# Shaping a minibinder against a DUF596 protein

The target is a DUF596 domain-containing protein from Roseateles sp. Its binding site spans helices, strands and loops, mixing acidic and hydrophobic side chains.

Target sequence: MKQERYEWIRDSSEGMELDAVWDYVMEDACTFEDRKALFLHVLERLLREGNIKLIHMDTDIPMRGTVKEQIQQFSDAFPKTMDEMDLGEGNGIGLWFLTEQCPGGSAWQVPPLTGDQLPE

Starting minibinder, 80 residues: SRRIEELKEQILTTIYSVPIIEEVREDAEKFIEAVENGGSYRTATKYLSRIVNGQPVPVELLAAMVLLRRELQIEVKANA

A model of the two together, with the target as the first chain:
Amino acid sequence: MKQERYEWIRDSSEGMELDAVWDYVMEDACTFEDRKALFLHVLERLLREGNIKLIHMDTDIPMRGTVKEQIQQFSDAFPKTMDEMDLGEGNGIGLWFLTEQCPGGSAWQVPPLTGDQLPE
Amino acid sequence: SRRIEELKEQILTTIYSVPIIEEVREDAEKFIEAVENGGSYRTATKYLSRIVNGQPVPVELLAAMVLLRRELQIEVKANA
Repeated sequence: MKQERYEWIRDSSEGMELDAVWDYVMEDACTFEDRKALFLHVLERLLREGNIKLIHMDTDIPMRGTVKEQIQQFSDAFPKTMDEMDLGEGNGIGLWFLTEQCPGGSAWQVPPLTGDQLPE
Repeated sequence: SRRIEELKEQILTTIYSVPIIEEVREDAEKFIEAVENGGSYRTATKYLSRIVNGQPVPVELLAAMVLLRRELQIEVKANA
């Protein structure tokens, strides 16, 4: 992925949930498997660069593990088909990210000036 | 904006014209309230997730809710 394209996706999805990132990588991929790989690449970059932390969406508790371990959790849980990603309706909006099967969601980080509460 | 109002109208029309259980209707109304009362994307997401993880609903409802939440965040960012 070109740096400019990554930066556009990062800036455009800021303050949103992971379904937005899934939507924004669509035009860069030809297949479900390519889109999954691209999504996971973007997610990893967002984590490593400190733009987001992953949280459990039901409790807001940070996900445990290294970035690599968290990406592996997403890869292991990830839908196998577009139908599974869209909860059987094929609408392309990434409803799976809102389900309990999804390991977590994004908490967008503001650079800490005081060390106040993050990621809440 | 006109797009945001159209999506809100679509959601409200659907929840009062399609047979859905009261719990789903209440969560959809709270979703709309969260969206209107300061654009709390996180709060709106929690109500949307409750609907997604609950009983089956028309996919058009879920799609409209996802899009409305996104359109409002885009507008909030544009006005920041």

All structures and binding effects described here come from model predictions, and none is an experimental finding. Each design modifies the working design, the best so far, which is initially the starting sequence. Replacements are always in the binder, and the partners they touch belong to the target.

## Helix 3 and its neighbor at the interface

What does T45N+N53H do to binder helix 3, where T45 rests on target E17 and N53 lies against T99 and E100, hydrogen-bonding to the backbone of L98 and E100? The pair is predicted to destabilize the complex. The binder sits differently, with N45 against M16 and H53 touching M57 and bonding to E17. The lost backbone bonds may be responsible, though neither replacement is isolated.

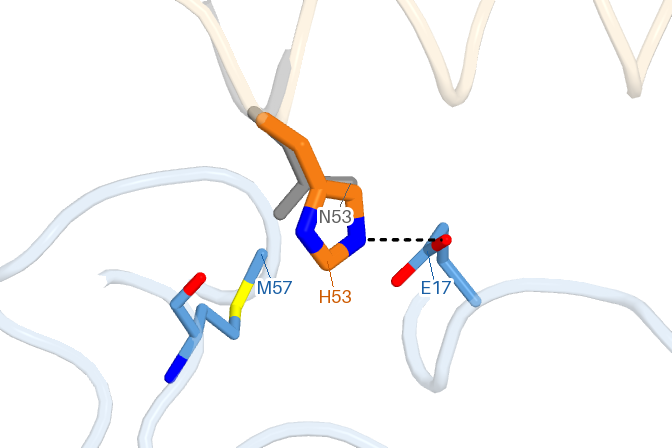
N53H near target E17 and M57, with the old binder laid onto the new pose; the old side chain is gray, the new orange and target residues blue. In every panel, a dashed line is a polar contact in that particular model; only those that persist from model to model count as bonds in the text.

Suppose N53H+Q73N changes that same asparagine along with Q73, which lies against target G15 and M16? This design scores far below the start. The binder shifts: H53 bonds to the M57 backbone and N73 to Y24, while binder Y41 loses E17 and binder R42 loses D60. The disturbance thus appears to spread beyond the replaced residues.

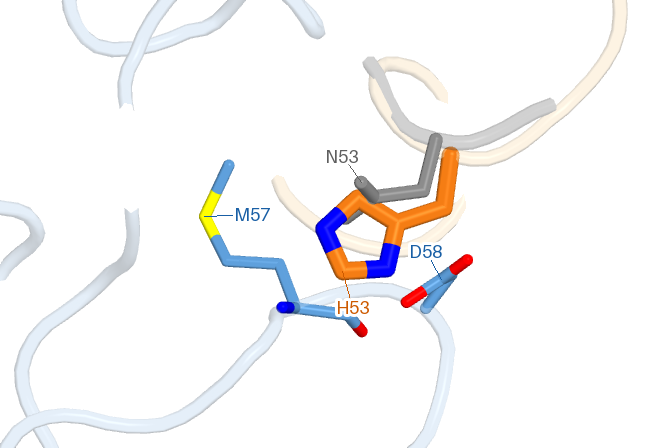
N53H near target M57 and D58, with the old binder laid onto the new pose.

How about R42F+N53K+V59H, which alters R42's salt bridge to D60, N53's backbone bonds and V59's contact with E89? The calculation disfavors it. H59 gains a bond to the L87 backbone, but F42 finds no lasting partner and K53 only grazes M57, D58 and E100. The polar losses probably outweigh the gain.

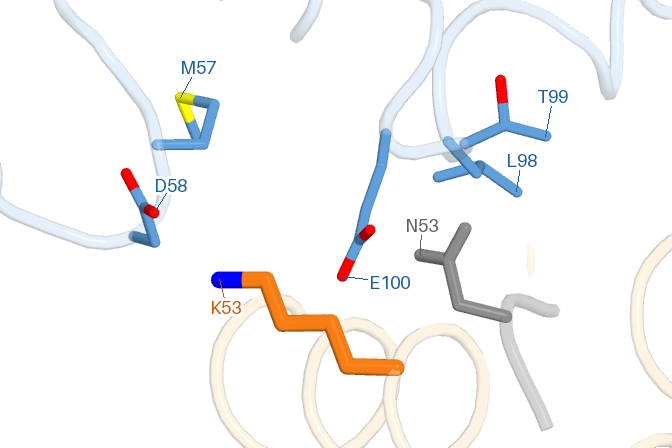
N53K with target M57, D58, L98, T99 and E100.

What follows from N53L+R69E, replacing the backbone-bonding asparagine and an arginine paired with target D19? The predicted loss is large, and the binder cannot be placed reliably, so new contacts are unknown. Leucine's side chain cannot hydrogen-bond and glutamate may repel D19; either could contribute.

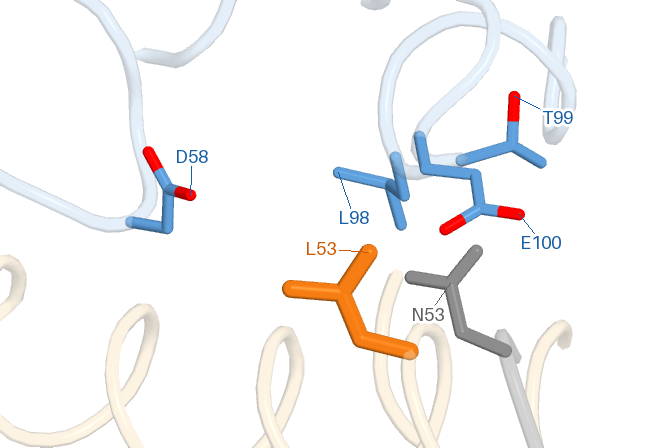
N53L with target D58, L98, T99 and E100.

On helix 4, V66 touches target I93, I74 touches M16, and R70 meets M16 while pairing with D19 and D23, so how does V66I+R70L+I74Y fare? It scores about level with the start and is not kept. I66 reaches D19, L95 and L98, L70 meets A20, and Y74 lies against M16 and Y24. Added packing may offset the missing salt bridges.

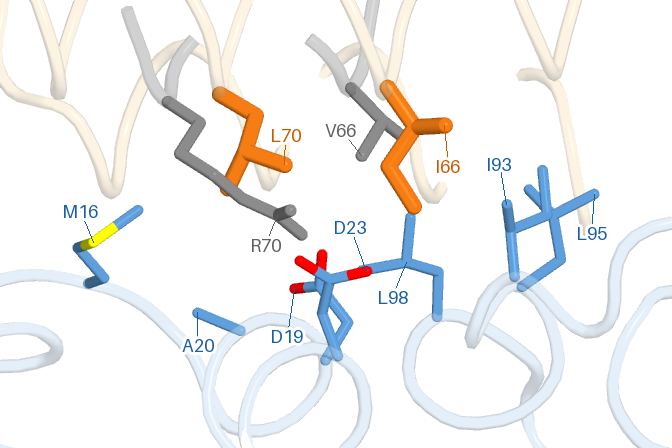
R70L and V66I with target M16, D19, A20, D23, I93, L95 and L98.

And N53H alone, at the residue bonded to the L98 and E100 backbone? The modelled interface deteriorates, leaving the start as the working design. H53 merely brushes E100. This isolates a cost at position 53 and suggests that asparagine's compact amide fits the target backbone in a way the histidine ring does not.

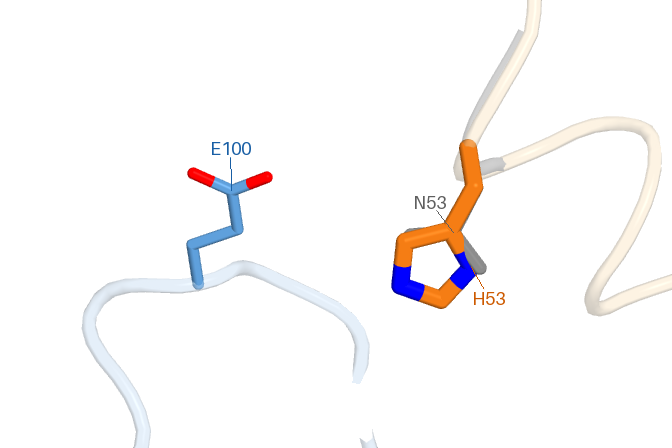
N53H near target E100, with the old binder laid onto the new pose.

## Helix 4 around target M16 and D19

What comes of E60A+Q73F, given that binder E60 has no regular partner and Q73 rests on target G15 and M16? A predicted gain makes this the working design. A60 still lacks a partner, while F73 covers the same two residues. An aromatic ring plausibly suits glycine and methionine better than an amide, although removing a negative charge could also help against this acidic target.

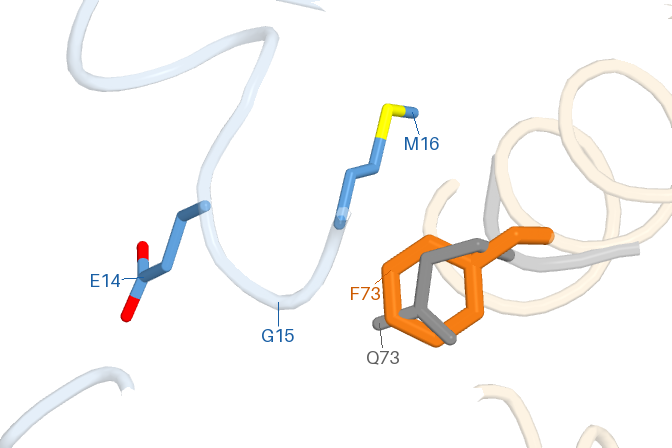
Q73F with target E14, G15 and M16.

Binder I74 now only skims target M16 and Y24, so what does I74L change? It scores below the working design and is dropped. L74 does settle against M16, so the contacts leave this loss unexplained.

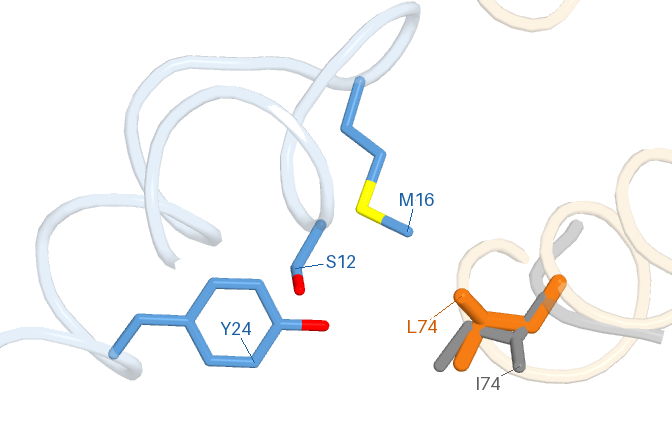
I74L with target S12, M16 and Y24.

What if R69Q neutralizes an arginine that pairs with target D19? The replacement is predicted to stabilize the complex and is carried forward. Q69 has no persistent contact, but binder R42 gains a salt bridge to E17 and a bond to the S106 backbone, and binder T45 bonds to E17. Removing the arginine may let helix 3 seat more favorably.

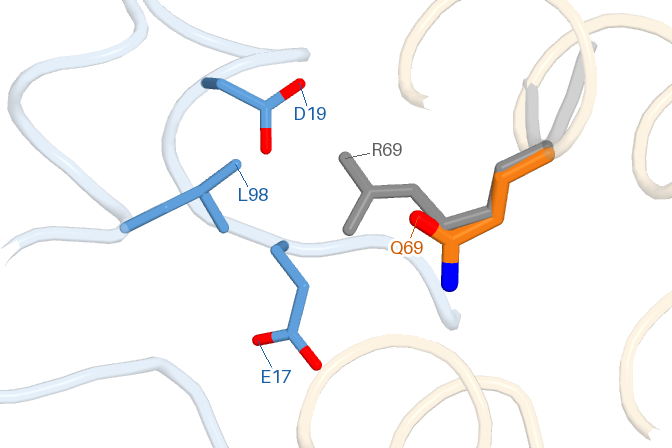
R69Q with target E17, D19 and L98.

## Helix 3 around target E17 and L98

How does R42K fare, now that R42 engages target E17, D60 and the S106 backbone? The prediction is essentially unchanged, and arginine stays. K42 retains E17 and S106, loses D60 and leans on M57, apparently an even trade.

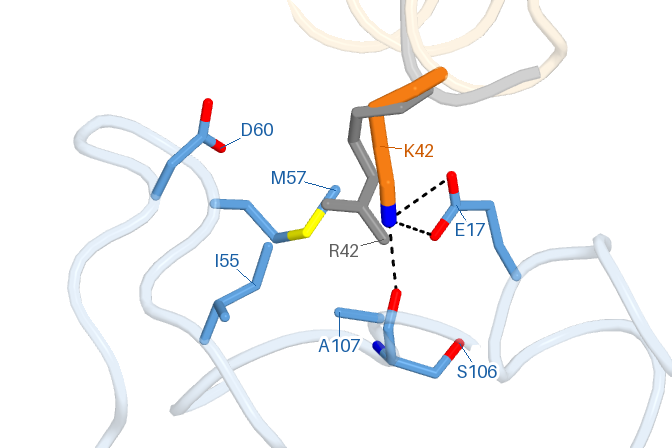
R42K with target E17, I55, M57, D60 and S106.

What about R42K+T45F+V52R, which also replaces T45, bonded to target E17, and V52, nestled against L98 and T99? The calculation strongly disfavors it. K42 holds E17 and S106, F45 spreads over E17, D19, F97 and L98, and R52 adds L87. However, binder N53 loses T99 and binder I74 loses M16, perhaps because the larger side chains crowd the interface.

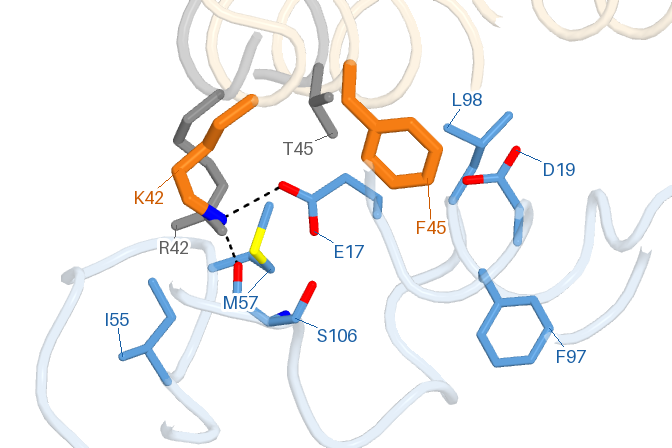
R42K and T45F with target E17, D19, M57, F97, L98 and S106.

How does R42K+T45F+V52A compare, starting from those same contacts? It roughly ties with the working design and is not adopted. K42 and F45 make much the same contacts as in the previous design, while A52 touches only L98. Since the two designs differ only at position 52, arginine there accounts for the gap, probably through its bulk or charge.

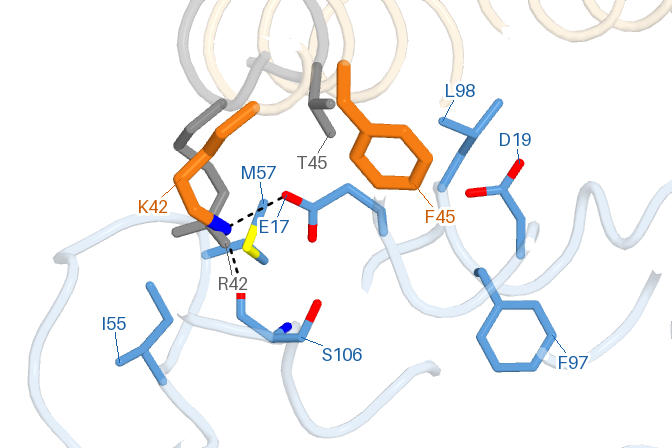
R42K and T45F with target E17, D19, I55, M57, F97 and L98.

What happens with K46R+V52R, where K46 pairs with target D60 and V52 meets L98 and T99? The modelled interface deteriorates sharply. Both new residues keep those partners, but binder N53 loses its two backbone bonds and its contact with T99. Again, R52 seems to unsettle its neighbor.

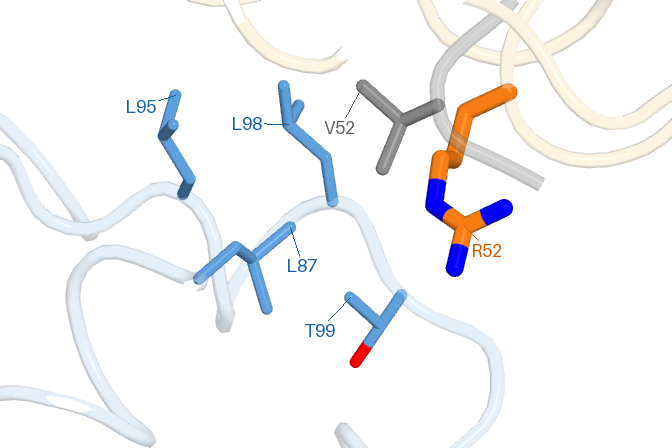
V52R with target L87, L95, L98 and T99.

## Hydrophobic and charged contacts across both helices

Where does L48K+V59L+A63S lead, with L48 on target L98, V59 on E89 and A63 just reaching I93 and L95? It brings a large predicted loss. K48 stays on L98, L59 adds L87 and L95, and S63 bonds to N91, while binder R42 loses its E17 bridge and S106 bond. Placing a charge against leucine is a plausible cause, but the three effects cannot be separated.

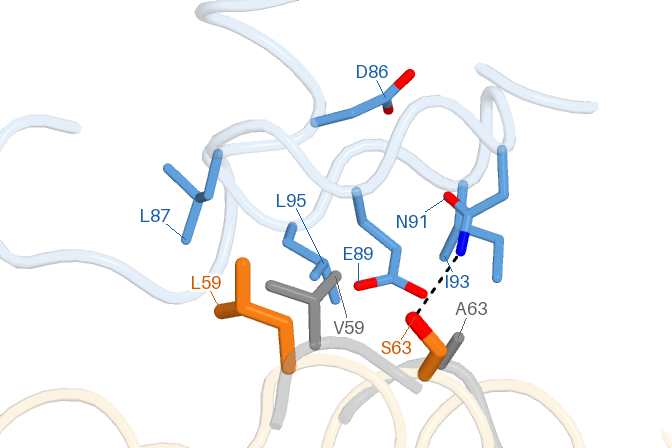
V59L and A63S with target L87, E89, N91, I93 and L95.

What does R70N do to a side chain that lies along target M16 and A20 and pairs with D19 and D23? The design scores far below the working design. N70 retains only M16. Asparagine is shorter and neutral, so it probably supplies neither arginine's charge pairing nor its packing.

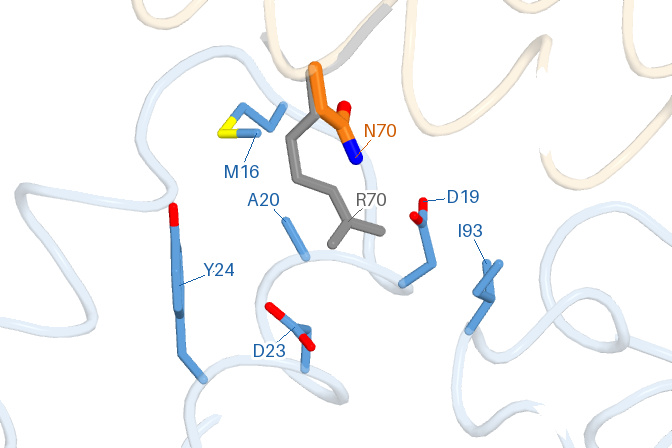
R70N with target M16, D19, A20 and D23.

How does R42K+K46R+L48I fare, when R42 engages target E17, D60 and S106, K46 pairs with D60, and L48 touches L98? The calculation favors it, and all three replacements are kept. K42 holds E17 and S106 while resting on I55 and M57, R46 keeps D60 and adds a bond to the M57 backbone, and I48 remains on L98. R42K alone is neutral, so the gain likely involves R46, I48 or the combination.

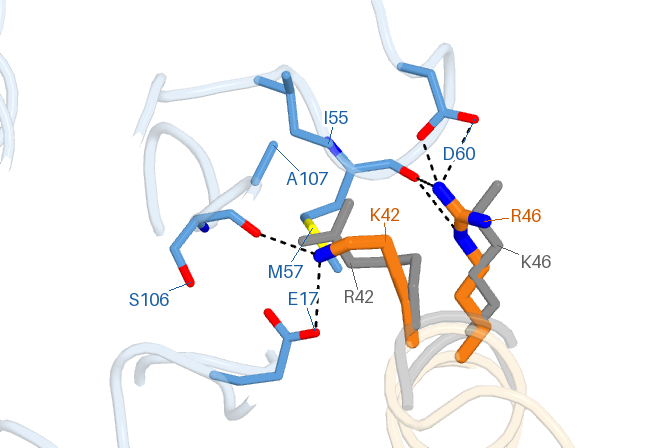
R42K and K46R with target E17, I55, M57, D60 and S106.

## The whole interface

The best design overall carries R42K+K46R+L48I+E60A+R69Q+Q73F. It scores far above the start, and its interface is predicted with confidence.

Final sequence: SRRIEELKEQILTTIYSVPIIEEVREDAEKFIEAVENGGSYKTATRYISRIVNGQPVPVALLAAMVLLQRELFIEVKANA

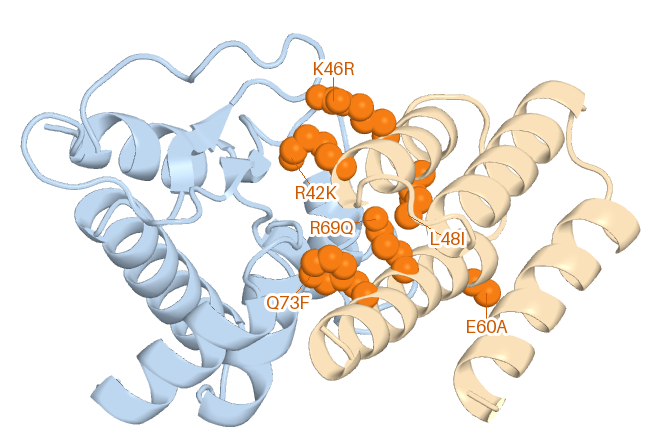
The final complex, with the target pale blue, the binder pale orange and side chains that differ from the start as orange spheres.

On binder helix 3, the predictions favor positive charges at 42 and 46, facing target E17 and D60, and aliphatic residues at 48 and 52 against target L98. They also favor asparagine at 53, bonded to the target backbone: every design that replaces it scores lower.

On helix 4, they favor arginine at 70 for target D19 and D23, with phenylalanine at 73 and isoleucine at 74 over target M16. Glutamine is preferred to arginine at 69, despite giving up a salt bridge. Binder Y41, L62 and K77 also contact the target, but their alternatives are untested.

The predictions argue most clearly against arginine at 52, histidine at 53, asparagine at 70 and leucine at 74, and less certainly against lysine at 48. Extra contacts alone do not ensure a predicted gain, especially when a neighboring residue loses its hold on the target.